User: How can an antibody grip a protein surface crowded with acidic side chains, with basic ones mixed in and only small nonpolar patches? My target is a bacterial hotdog fold thioesterase.

Target sequence: MIWFHKSVQVNDIQPLGKNTIGELIGLEFTEIGPDFLKGRMPVDHRTHQPYGLLHGGASCVLAETLGSVASALVIDQSKFICVGLEINANHIRGVREGFVTGTATPIHIGASTHVWDIRIQDERDKLVCISRLTVAILPKK

Starting antibody Fv: VH: QVQLVQSGAEVKKPGASVKVSCKAFGYTFTDPRIHWVRQAPGQGLEWVGWIRPIPGLTNYAQKFQGRVTMTRDTSISTAYMELSRLRSDDTAVYYCARARTSAGALDIWGQGTMVTVSS VL: DIQMTQSPSSVSASVGDRVTIACRASESVKDFLNWYQQRPGKAPQLLIYAANRLESGVPSRFSGSGSGTDFTLTINSLQPEDFATYYCQQQYNGFITFGGGTKLEIK

Structure prediction before any mutation:
């Protein structure tokens, strides 16, 4: 288990979405596993691009949110903060409706940087987007 | 096509162990979890646990903690479930099933392995 | 653990009938609820995922509804191949629980 607090549950982190871009697009967390964090977002008017396909930028919001929250769950937040540094994404498959689900897993958990792999899949587990997020870990002032 | 193929039926005595195999075909044996679900004769389905082939992460139902071990060999795309200290109420068909990442639905099931525990 | 209660435990029906099977969770599972069909001597097969989404290749006479704690599987116009046992299954927060099953028998 990679989390700072061993008993953390998905309902403990749902409030993190309040008054954020995640709330506006219907993003919600769905599962915390021993070494991963999952969340989903709808594919509808909130996340569509002009031609009715899932917007690649919405996928980046999902990926950024999952990786950043995962880093926050890993660190001792009494001593450190985390800040997104770089994200990249490749958009593999179009989606018109339903939900997409992202899974953040660690590539690197270092003292000053975390790197997350985020895979976003449709309801039949077809790959929609693959992303990498680098998070900087900074001392809390 | 995607399928899961399980090892053959086993007959064991109380106190022994059994190891059931589940070989995956037609997809990349990495992220999708393999669940183990058992069904005693005439009874319903009971979840035993899951393994994620990479990195080999496991999660067991509380009832089976301390008696079940799930492993895999990624070089041959095979998951294993070992149940120790068998007793007569462990007699069941043991299924492996692949879970979808998004909804956790068990979309592909193995054919089942009958494990009979008798003196 | 989240407990899943299925009702009825069995039902007798005729070809052409409409049948409804209920599934209740002890706490909210949102839409993380799946339905399976198990024919005698066979492995279960996925019918419905995410409460109301029909699996590919499943006939449209099957439908699912509900969210939170109360869910329903409906079979419109029963066919001979529909006589089987049906299970609901939740997977909210990574834990799996099955309902007790509903055996659908020919009248």
């Amino acid at each position: 288990m990679i989390w700072f607090h061993k008993s953390v549950q998905v309902n403990d982190i749902q409030p993190l979405g309040k008054n954020t871009i995640g709330e506006l697009i219907g993003l919600e967390f769905t599962e915390i596993g021993p070494d991963f964090l999952k969340g989903r977002m709808p594919v509808d008017h909130r996340t569509h691009q002009p031609y009715g396909l899932l917007h690649g930028g919405a996928s980046c919001v999902l990926a950024e949110t999952l990786g950043s929250v995962a880093s926050a769950l890993v660190i001792d937040q009494s001593k450190f903060i985390c800040v997104g540094l770089e994200i990249n994404a490749n958009h593999i498959r179009g989606v018109r409706e339903g939900f997409v689900t992202g899974t953040a897993t660690p590539i690197h958990i270092g003292a000053s940087t975390h790197v997350w792999d985020i895979r976003i899949q449709d309801e039949r587990d077809k790959l929609v987007c693959i992303s990498r997020l680098t998070v900087a870990i900074l001392p809390k002032k | 096509q995607v399928q899961l193929v399980q090892s053959g039926a086993e007959v064991k005595k109380p106190g022994a162990s059994v190891k059931v195999s589940c070989k995956a075909f037609g997809y990349t044996f990495t992220d999708p979890r393999i669940h183990w679900v058992r069904q005693a004769p005439g009874q319903g389905l009971e979840w035993v646990g899951w393994i994620r082939p990479i990195p080999g992460l496991t999660n067991y139902a509380q009832k089976f903690q301390g008696r079940v071990t799930m492993t895999r060999d990624t070089s041959i795309s095979t998951a294993y479930m070992e149940l120790s200290r068998l007793r007569s109420d462990d007699t069941a068909v043991y299924y492996c099933a692949r879970a979808r990442t998004s909804a956790g639905a068990l979309d592909i099931w193995g054919q089942g392995t009958m494990v009979t525990v008798s003196s | 653990d989240i407990q899943m209660t299925q009702s009825p435990s069995s039902v007798s029906a005729s070809v052409g009938d409409r049948v409804t099977i209920a599934c209740r969770a002890s706490e909210s599972v949102k839409d993380f609820l799946n339905w399976y069909q198990q024919r005698p001597g066979k492995a279960p097969q996925l019918l419905i995922y995410a409460a109301n989404r029909l699996e590919s290749g499943v006939p449209s006479r099957f439908s699912g509804s509900g969210s939170g704690t109360d869910f329903t599987l409906t079979i419109n116009s029963l066919q001979p191949e529909d006589f089987a046992t049906y299970y609901c299954q939740q997977q909210y927060n990574g834990f799996i629980t099955f309902g007790g099953g509903t055996k659908l028998e020919i009248k």

Advisor: Burying charged and polar groups strips away their water, so the antibody generally has to offer them replacement partners. All structures and outcomes here are computed, with binding judged by how a structure predictor scores the interface rather than by experiment. Numbering is sequential along each chain, and antibody residues are marked VH or VL.

User: What does the first round give, with P to Y at position 32 of VH?

Advisor: VH P32, in CDR-H1, has no steady target contact. Predicted binding is essentially unchanged, so the starting design remains the current lead. The tyrosine rests against target D125, apparently to little benefit.

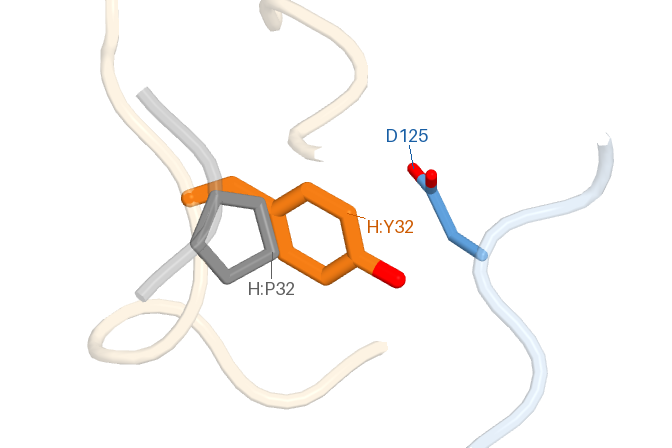
P to Y at VH position 32, with the old side chain gray, the new one orange and target D125 blue. These views use one predicted model apiece and draw its polar contacts as dashes; some don't hold up in repeat predictions, and the text doesn't count them.

User: And E to Y at position 55 of VL?

Advisor: VL E55, in CDR-L2, forms a salt bridge with target R124. The substitution is predicted to weaken binding. No reliable pose emerges, so blaming the lost charge pair is only an inference.

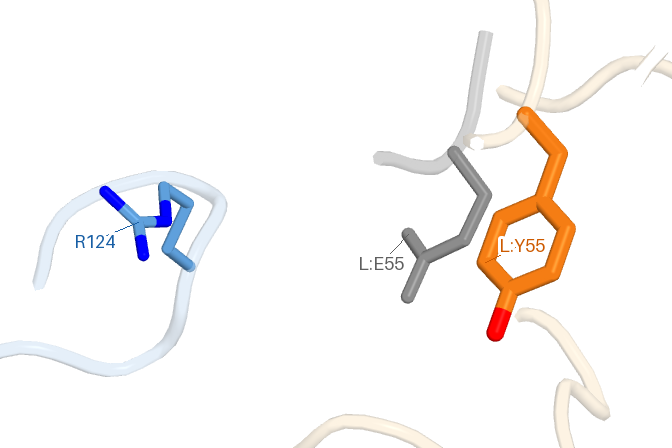
E to Y at VL position 55, with target R124.

User: What about R to N at position 33 of VH?

Advisor: VH R33, in CDR-H1, pairs with target E31 while lying near the like-charged target K38. Asparagine is inferior by the score. The complex cannot be placed confidently, but the salt bridge probably outweighs any repulsion.

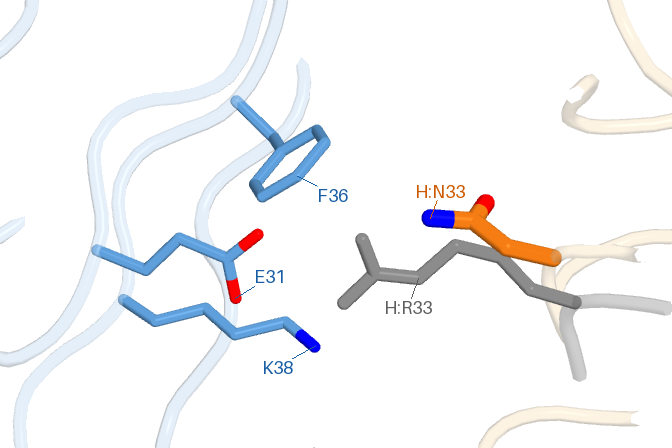
R to N at VH position 33, with target E31, F36 and K38.

User: How does A to T at position 103 of VH fare?

Advisor: VH A103, in CDR-H3, makes no consistent contact. Threonine is predicted to strengthen binding and joins the current lead. It packs against target E123, where VL R53 gives up its packing, while VL F32 gains contact with target R40 and VH R100 no longer sits close to target R124. Added packing and reduced repulsion may both help.

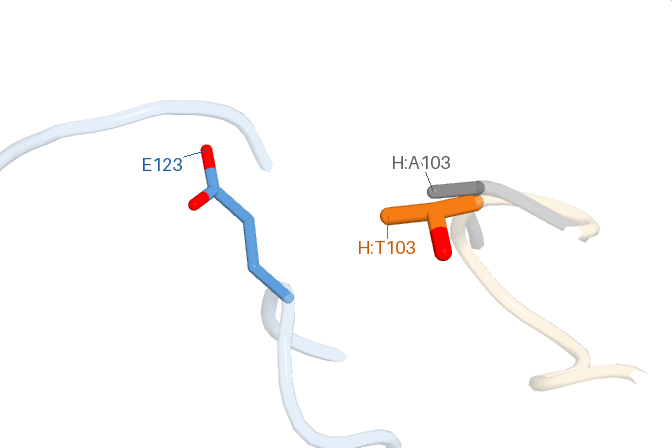
A to T at VH position 103, with target E123.

User: What follows from T to Y at position 101 of VH?

Advisor: VH T101, in CDR-H3, hydrogen bonds through its backbone to target K38 and D125 and leans on target Q121. By the score, this variant is inferior to the current lead. Tyrosine keeps those contacts and reaches target T103, but VH R52 loses its salt bridge to target D35, and VH S102 its backbone bond to target T101. The ring may be too bulky to fit without shifting other contacts.

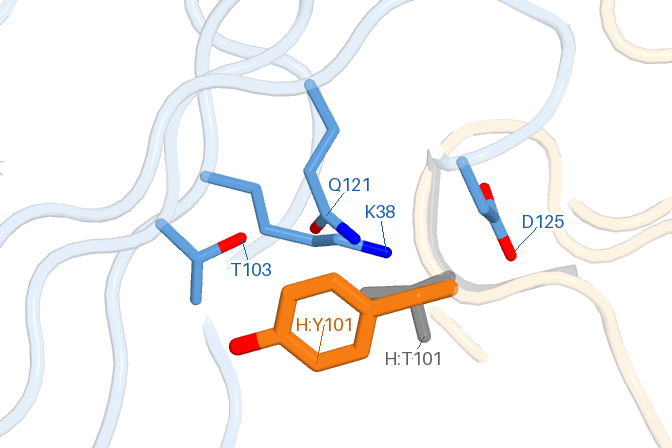
T to Y at VH position 101, with target K38, T103, Q121 and D125.

User: And R to N at position 100 of VH?

Advisor: VH R100, in CDR-H3, lies against target D125. Predicted binding weakens sharply, and the pose is uncertain. A long, positive side chain plausibly suits this mostly acidic loop better than a short, neutral one.

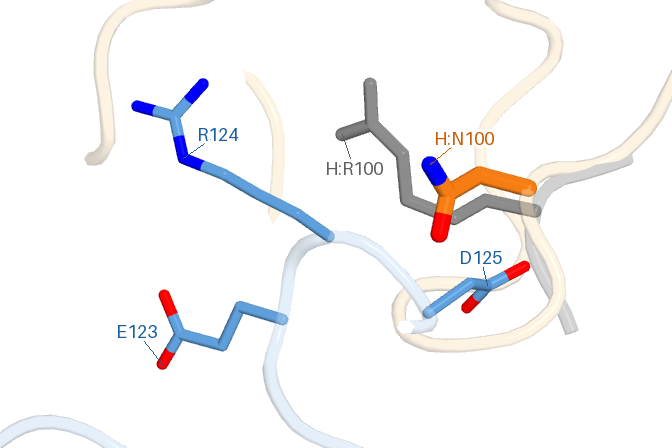
R to N at VH position 100, overlaid on the earlier design's pose, with target E123, R124 and D125.

User: What does Y to R at position 92 of VL do?

Advisor: VL Y92, in CDR-L3, packs against target N11 and hydrogen bonds to it. Arginine is predicted to weaken binding. It only grazes that residue, and packing disappears between VL N93 and target V10 and between VH T101 and target Q121. Its charge or length may disturb the wider fit.

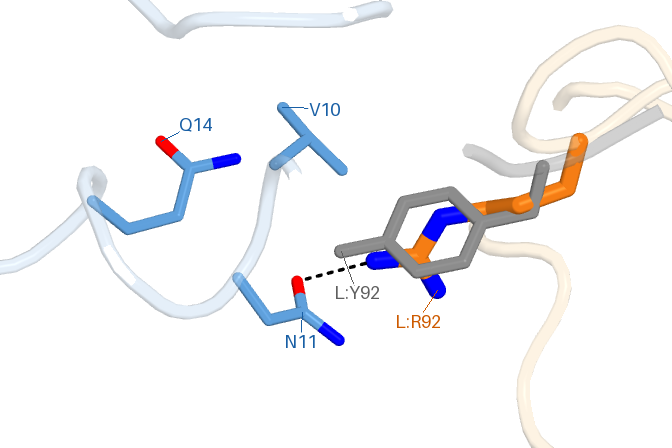
Y to R at VL position 92, with target V10, N11 and Q14.

User: What about Y to R at position 49 of VL?

Advisor: VL Y49, a framework residue, meets target E123 through packing and a hydrogen bond. The result is inferior by the score. Arginine forms a salt bridge there, but VH S102 loses hydrogen bonds to target T101, D122 and D125. The new charge pair seems not to repay that disruption.

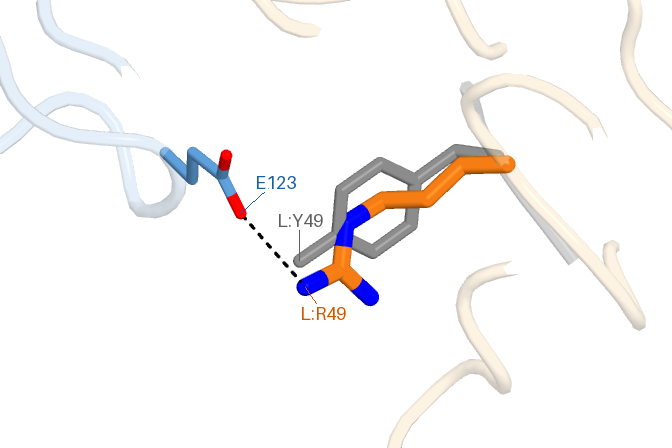
Y to R at VL position 49, with target E123.

User: How about L to S at position 57 of VH?

Advisor: VH L57, in CDR-H2, rests on target P34. Serine is predicted to strengthen binding greatly and is carried forward. It hydrogen bonds to target D35, while VH W50 settles against target P34 and F36, and VH R100 against target R124. The smaller side chain probably both satisfies the aspartate and lets the tryptophan reach a nonpolar patch.

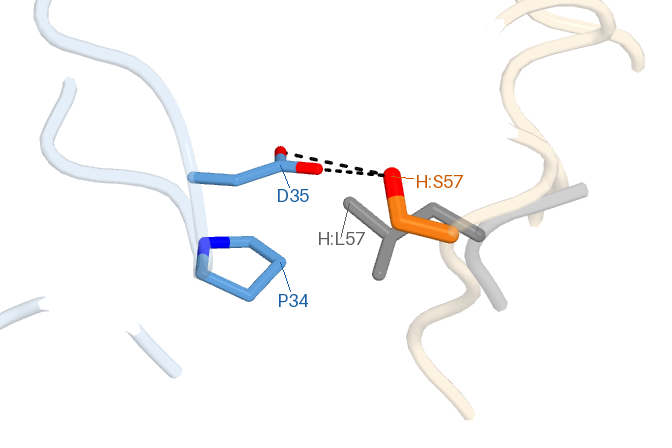
L to S at VH position 57, with target P34 and D35.

User: On this background, what does T to Y at position 101 of VH give?

Advisor: VH T101 has its earlier contacts, plus a further hydrogen bond to target D125. Tyrosine is far inferior by the score. It packs against target T103 and hydrogen bonds to it, but that further bond is gone, and VH W50 leaves target F36. Again, bulk appears to cost more than it gains.

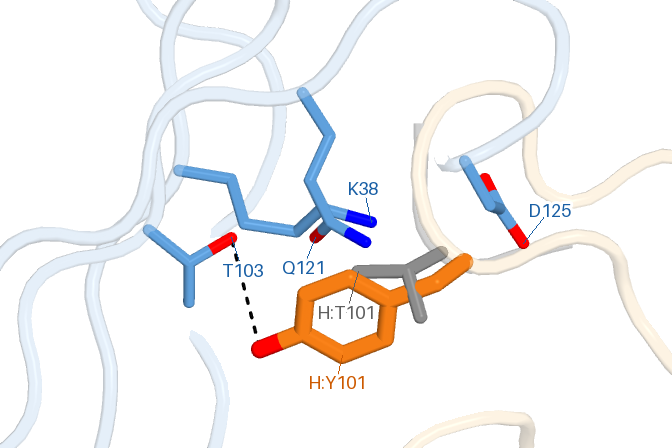
T to Y at VH position 101, with target K38, T103, Q121 and D125.

User: And Y to V at position 92 of VL?

Advisor: In the current lead, VL Y92 touches target V10 and hydrogen bonds to target N11. The score stays about level, and tyrosine is retained. Valine makes no steady contact, which suggests that the ring's interactions contribute little.

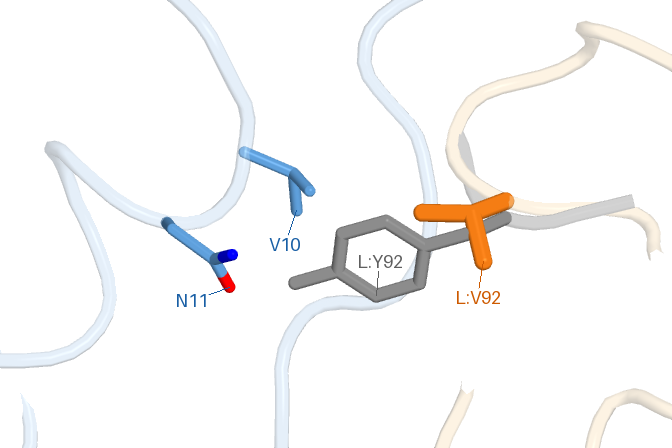
Y to V at VL position 92, with target V10 and N11.

User: What happens with S to L at position 102 of VH?

Advisor: VH S102, in CDR-H3, hydrogen bonds to target T101 and D125 and to the backbone of target D122 and E123. Leucine is predicted to weaken binding severely. There is no dependable pose, but a larger side chain without a hydroxyl is unlikely to fit this polar network.

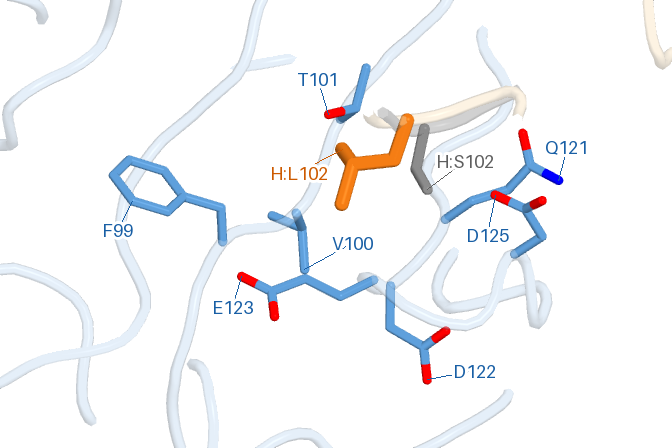
S to L at VH position 102, with target F99, V100, T101, Q121, D122, E123 and D125.

User: What about N to T at position 93 of VL?

Advisor: VL N93, in CDR-L3, contacts target V10 and hydrogen bonds to the backbone of target I32. Threonine comes out inferior by the score. It holds no steady contact, and VL Y92 also leaves target V10, although VH D31 gains a salt bridge to target R119. The branched side chain may lack the amide's reach.

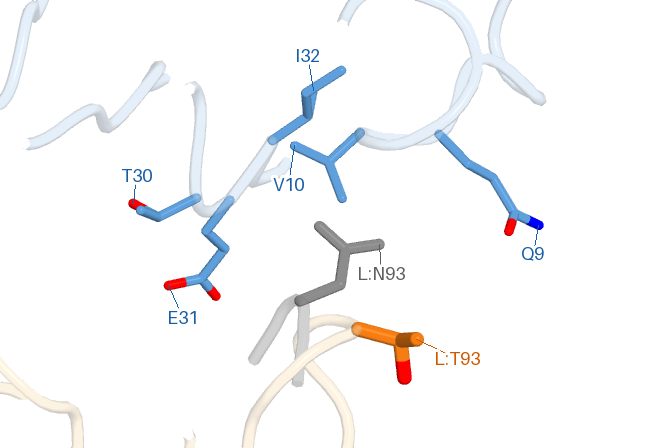
N to T at VL position 93, with target Q9, V10, T30, E31 and I32.

User: How does G to W at position 94 of VL compare?

Advisor: VL G94, in CDR-L3, just brushes target E31. Predicted binding weakens with tryptophan. Despite its size, it only skims target E31 and I32, so the contacts do not explain the drop.

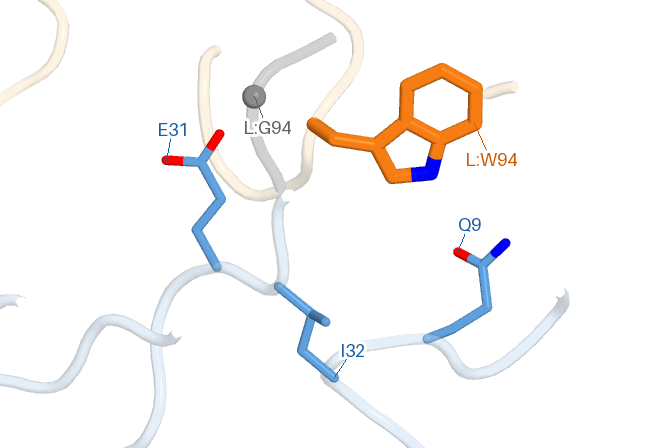
G to W at VL position 94, with target Q9, E31 and I32.

User: And G to H at position 94 of VL?

Advisor: This round replaces the same glycine, with its faint touch on target E31. Histidine is also inferior by the score. It packs against that glutamate and bonds to the backbone of target I32, while VH R100 loses contact with target R124. Both results could mean that the loop needs glycine's small size or backbone freedom.

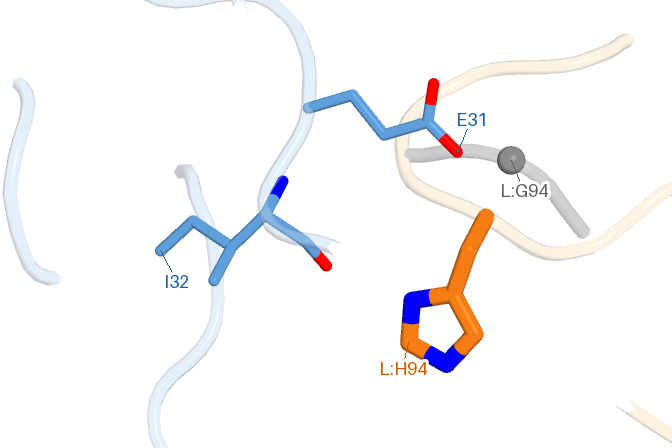
G to H at VL position 94, with target E31 and I32.

User: What does Y to S at position 92 of VL do?

Advisor: VL Y92 still meets target V10 and N11. Predicted binding hardly moves, so the current lead stands. Serine, like valine, has no lasting contact, suggesting that arginine's penalty comes from what it introduces rather than from losing tyrosine.

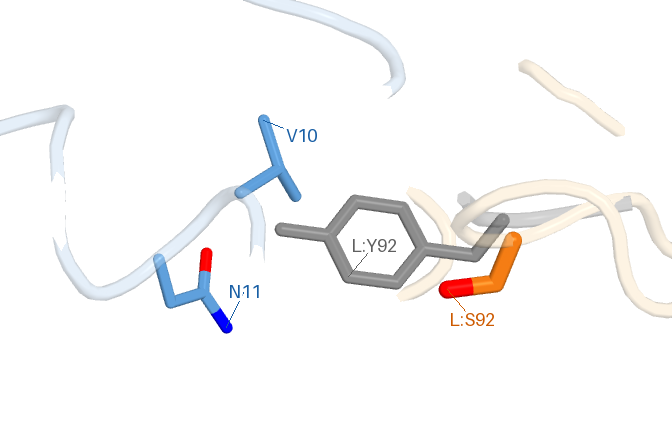
Y to S at VL position 92, with target V10 and N11.

User: What about P to Y at position 32 of VH on the current lead?

Advisor: VH P32 still lacks a steady contact. This time tyrosine is predicted to strengthen binding, and it is kept. It scarcely reaches target D125, and VH R100 stops packing against target R124, so the contacts offer no clear explanation. Since it is neutral in the starting design, its effect may depend on loop positioning after the intervening substitutions.

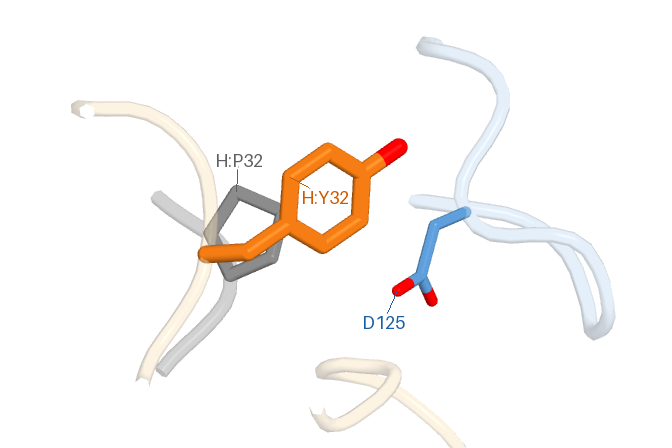
P to Y at VH position 32, with target D125.

User: Which design ranks highest overall?

Advisor: It combines three VH substitutions: A to T at position 103, L to S at position 57 and P to Y at position 32. It is far superior to the start by the score, and its interface is confidently predicted.

Its sequences: VH: QVQLVQSGAEVKKPGASVKVSCKAFGYTFTDYRIHWVRQAPGQGLEWVGWIRPIPGSTNYAQKFQGRVTMTRDTSISTAYMELSRLRSDDTAVYYCARARTSTGALDIWGQGTMVTVSS VL: DIQMTQSPSSVSASVGDRVTIACRASESVKDFLNWYQQRPGKAPQLLIYAANRLESGVPSRFSGSGSGTDFTLTINSLQPEDFATYYCQQQYNGFITFGGGTKLEIK

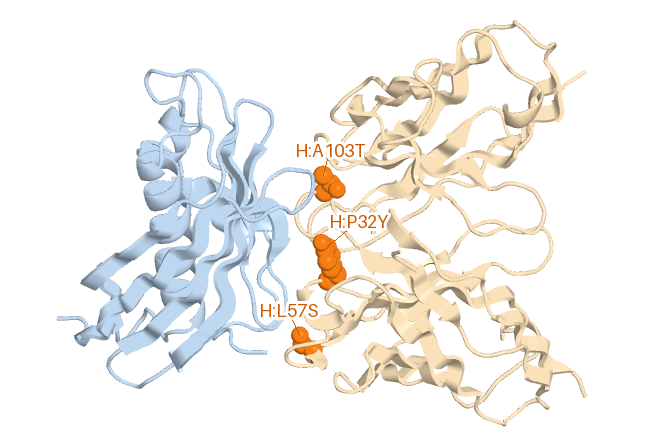
The whole final complex, with the target pale blue, the antibody pale orange and side chains that differ from the start as orange spheres.

User: What does this target want from a binder?

Advisor: The predictions favor a close polar fit between CDR-H3 and the target stretch from Q121 to D125, with arginine at VH 100 and small hydroxyl-bearing residues at VH 101 and 102. They also favor a small hydrogen-bond donor at VH 57 facing target D35, with VH W50 covering target P34 and F36. VH T103 and VH Y32 are preferred too, though neither holds a steady contact in the final model.

Around that core, VH R33 pairs with target E31 and VL N93 lies against target V10, and both are favored over their replacements. Salt bridges from VH R52, VL K30, VL D31 and VL R53 to target D35, E28, R40 and E123, respectively, are modelled but untested by substitution. VL 92 tolerates tyrosine, valine or serine.

The predictions argue against bulk at VH 101, VH 102 and VL 94, arginine at VL 49 or VL 92, and tyrosine in place of VL E55. They also disfavor gaining a new contact at the expense of the CDR-H3 hydrogen bonds.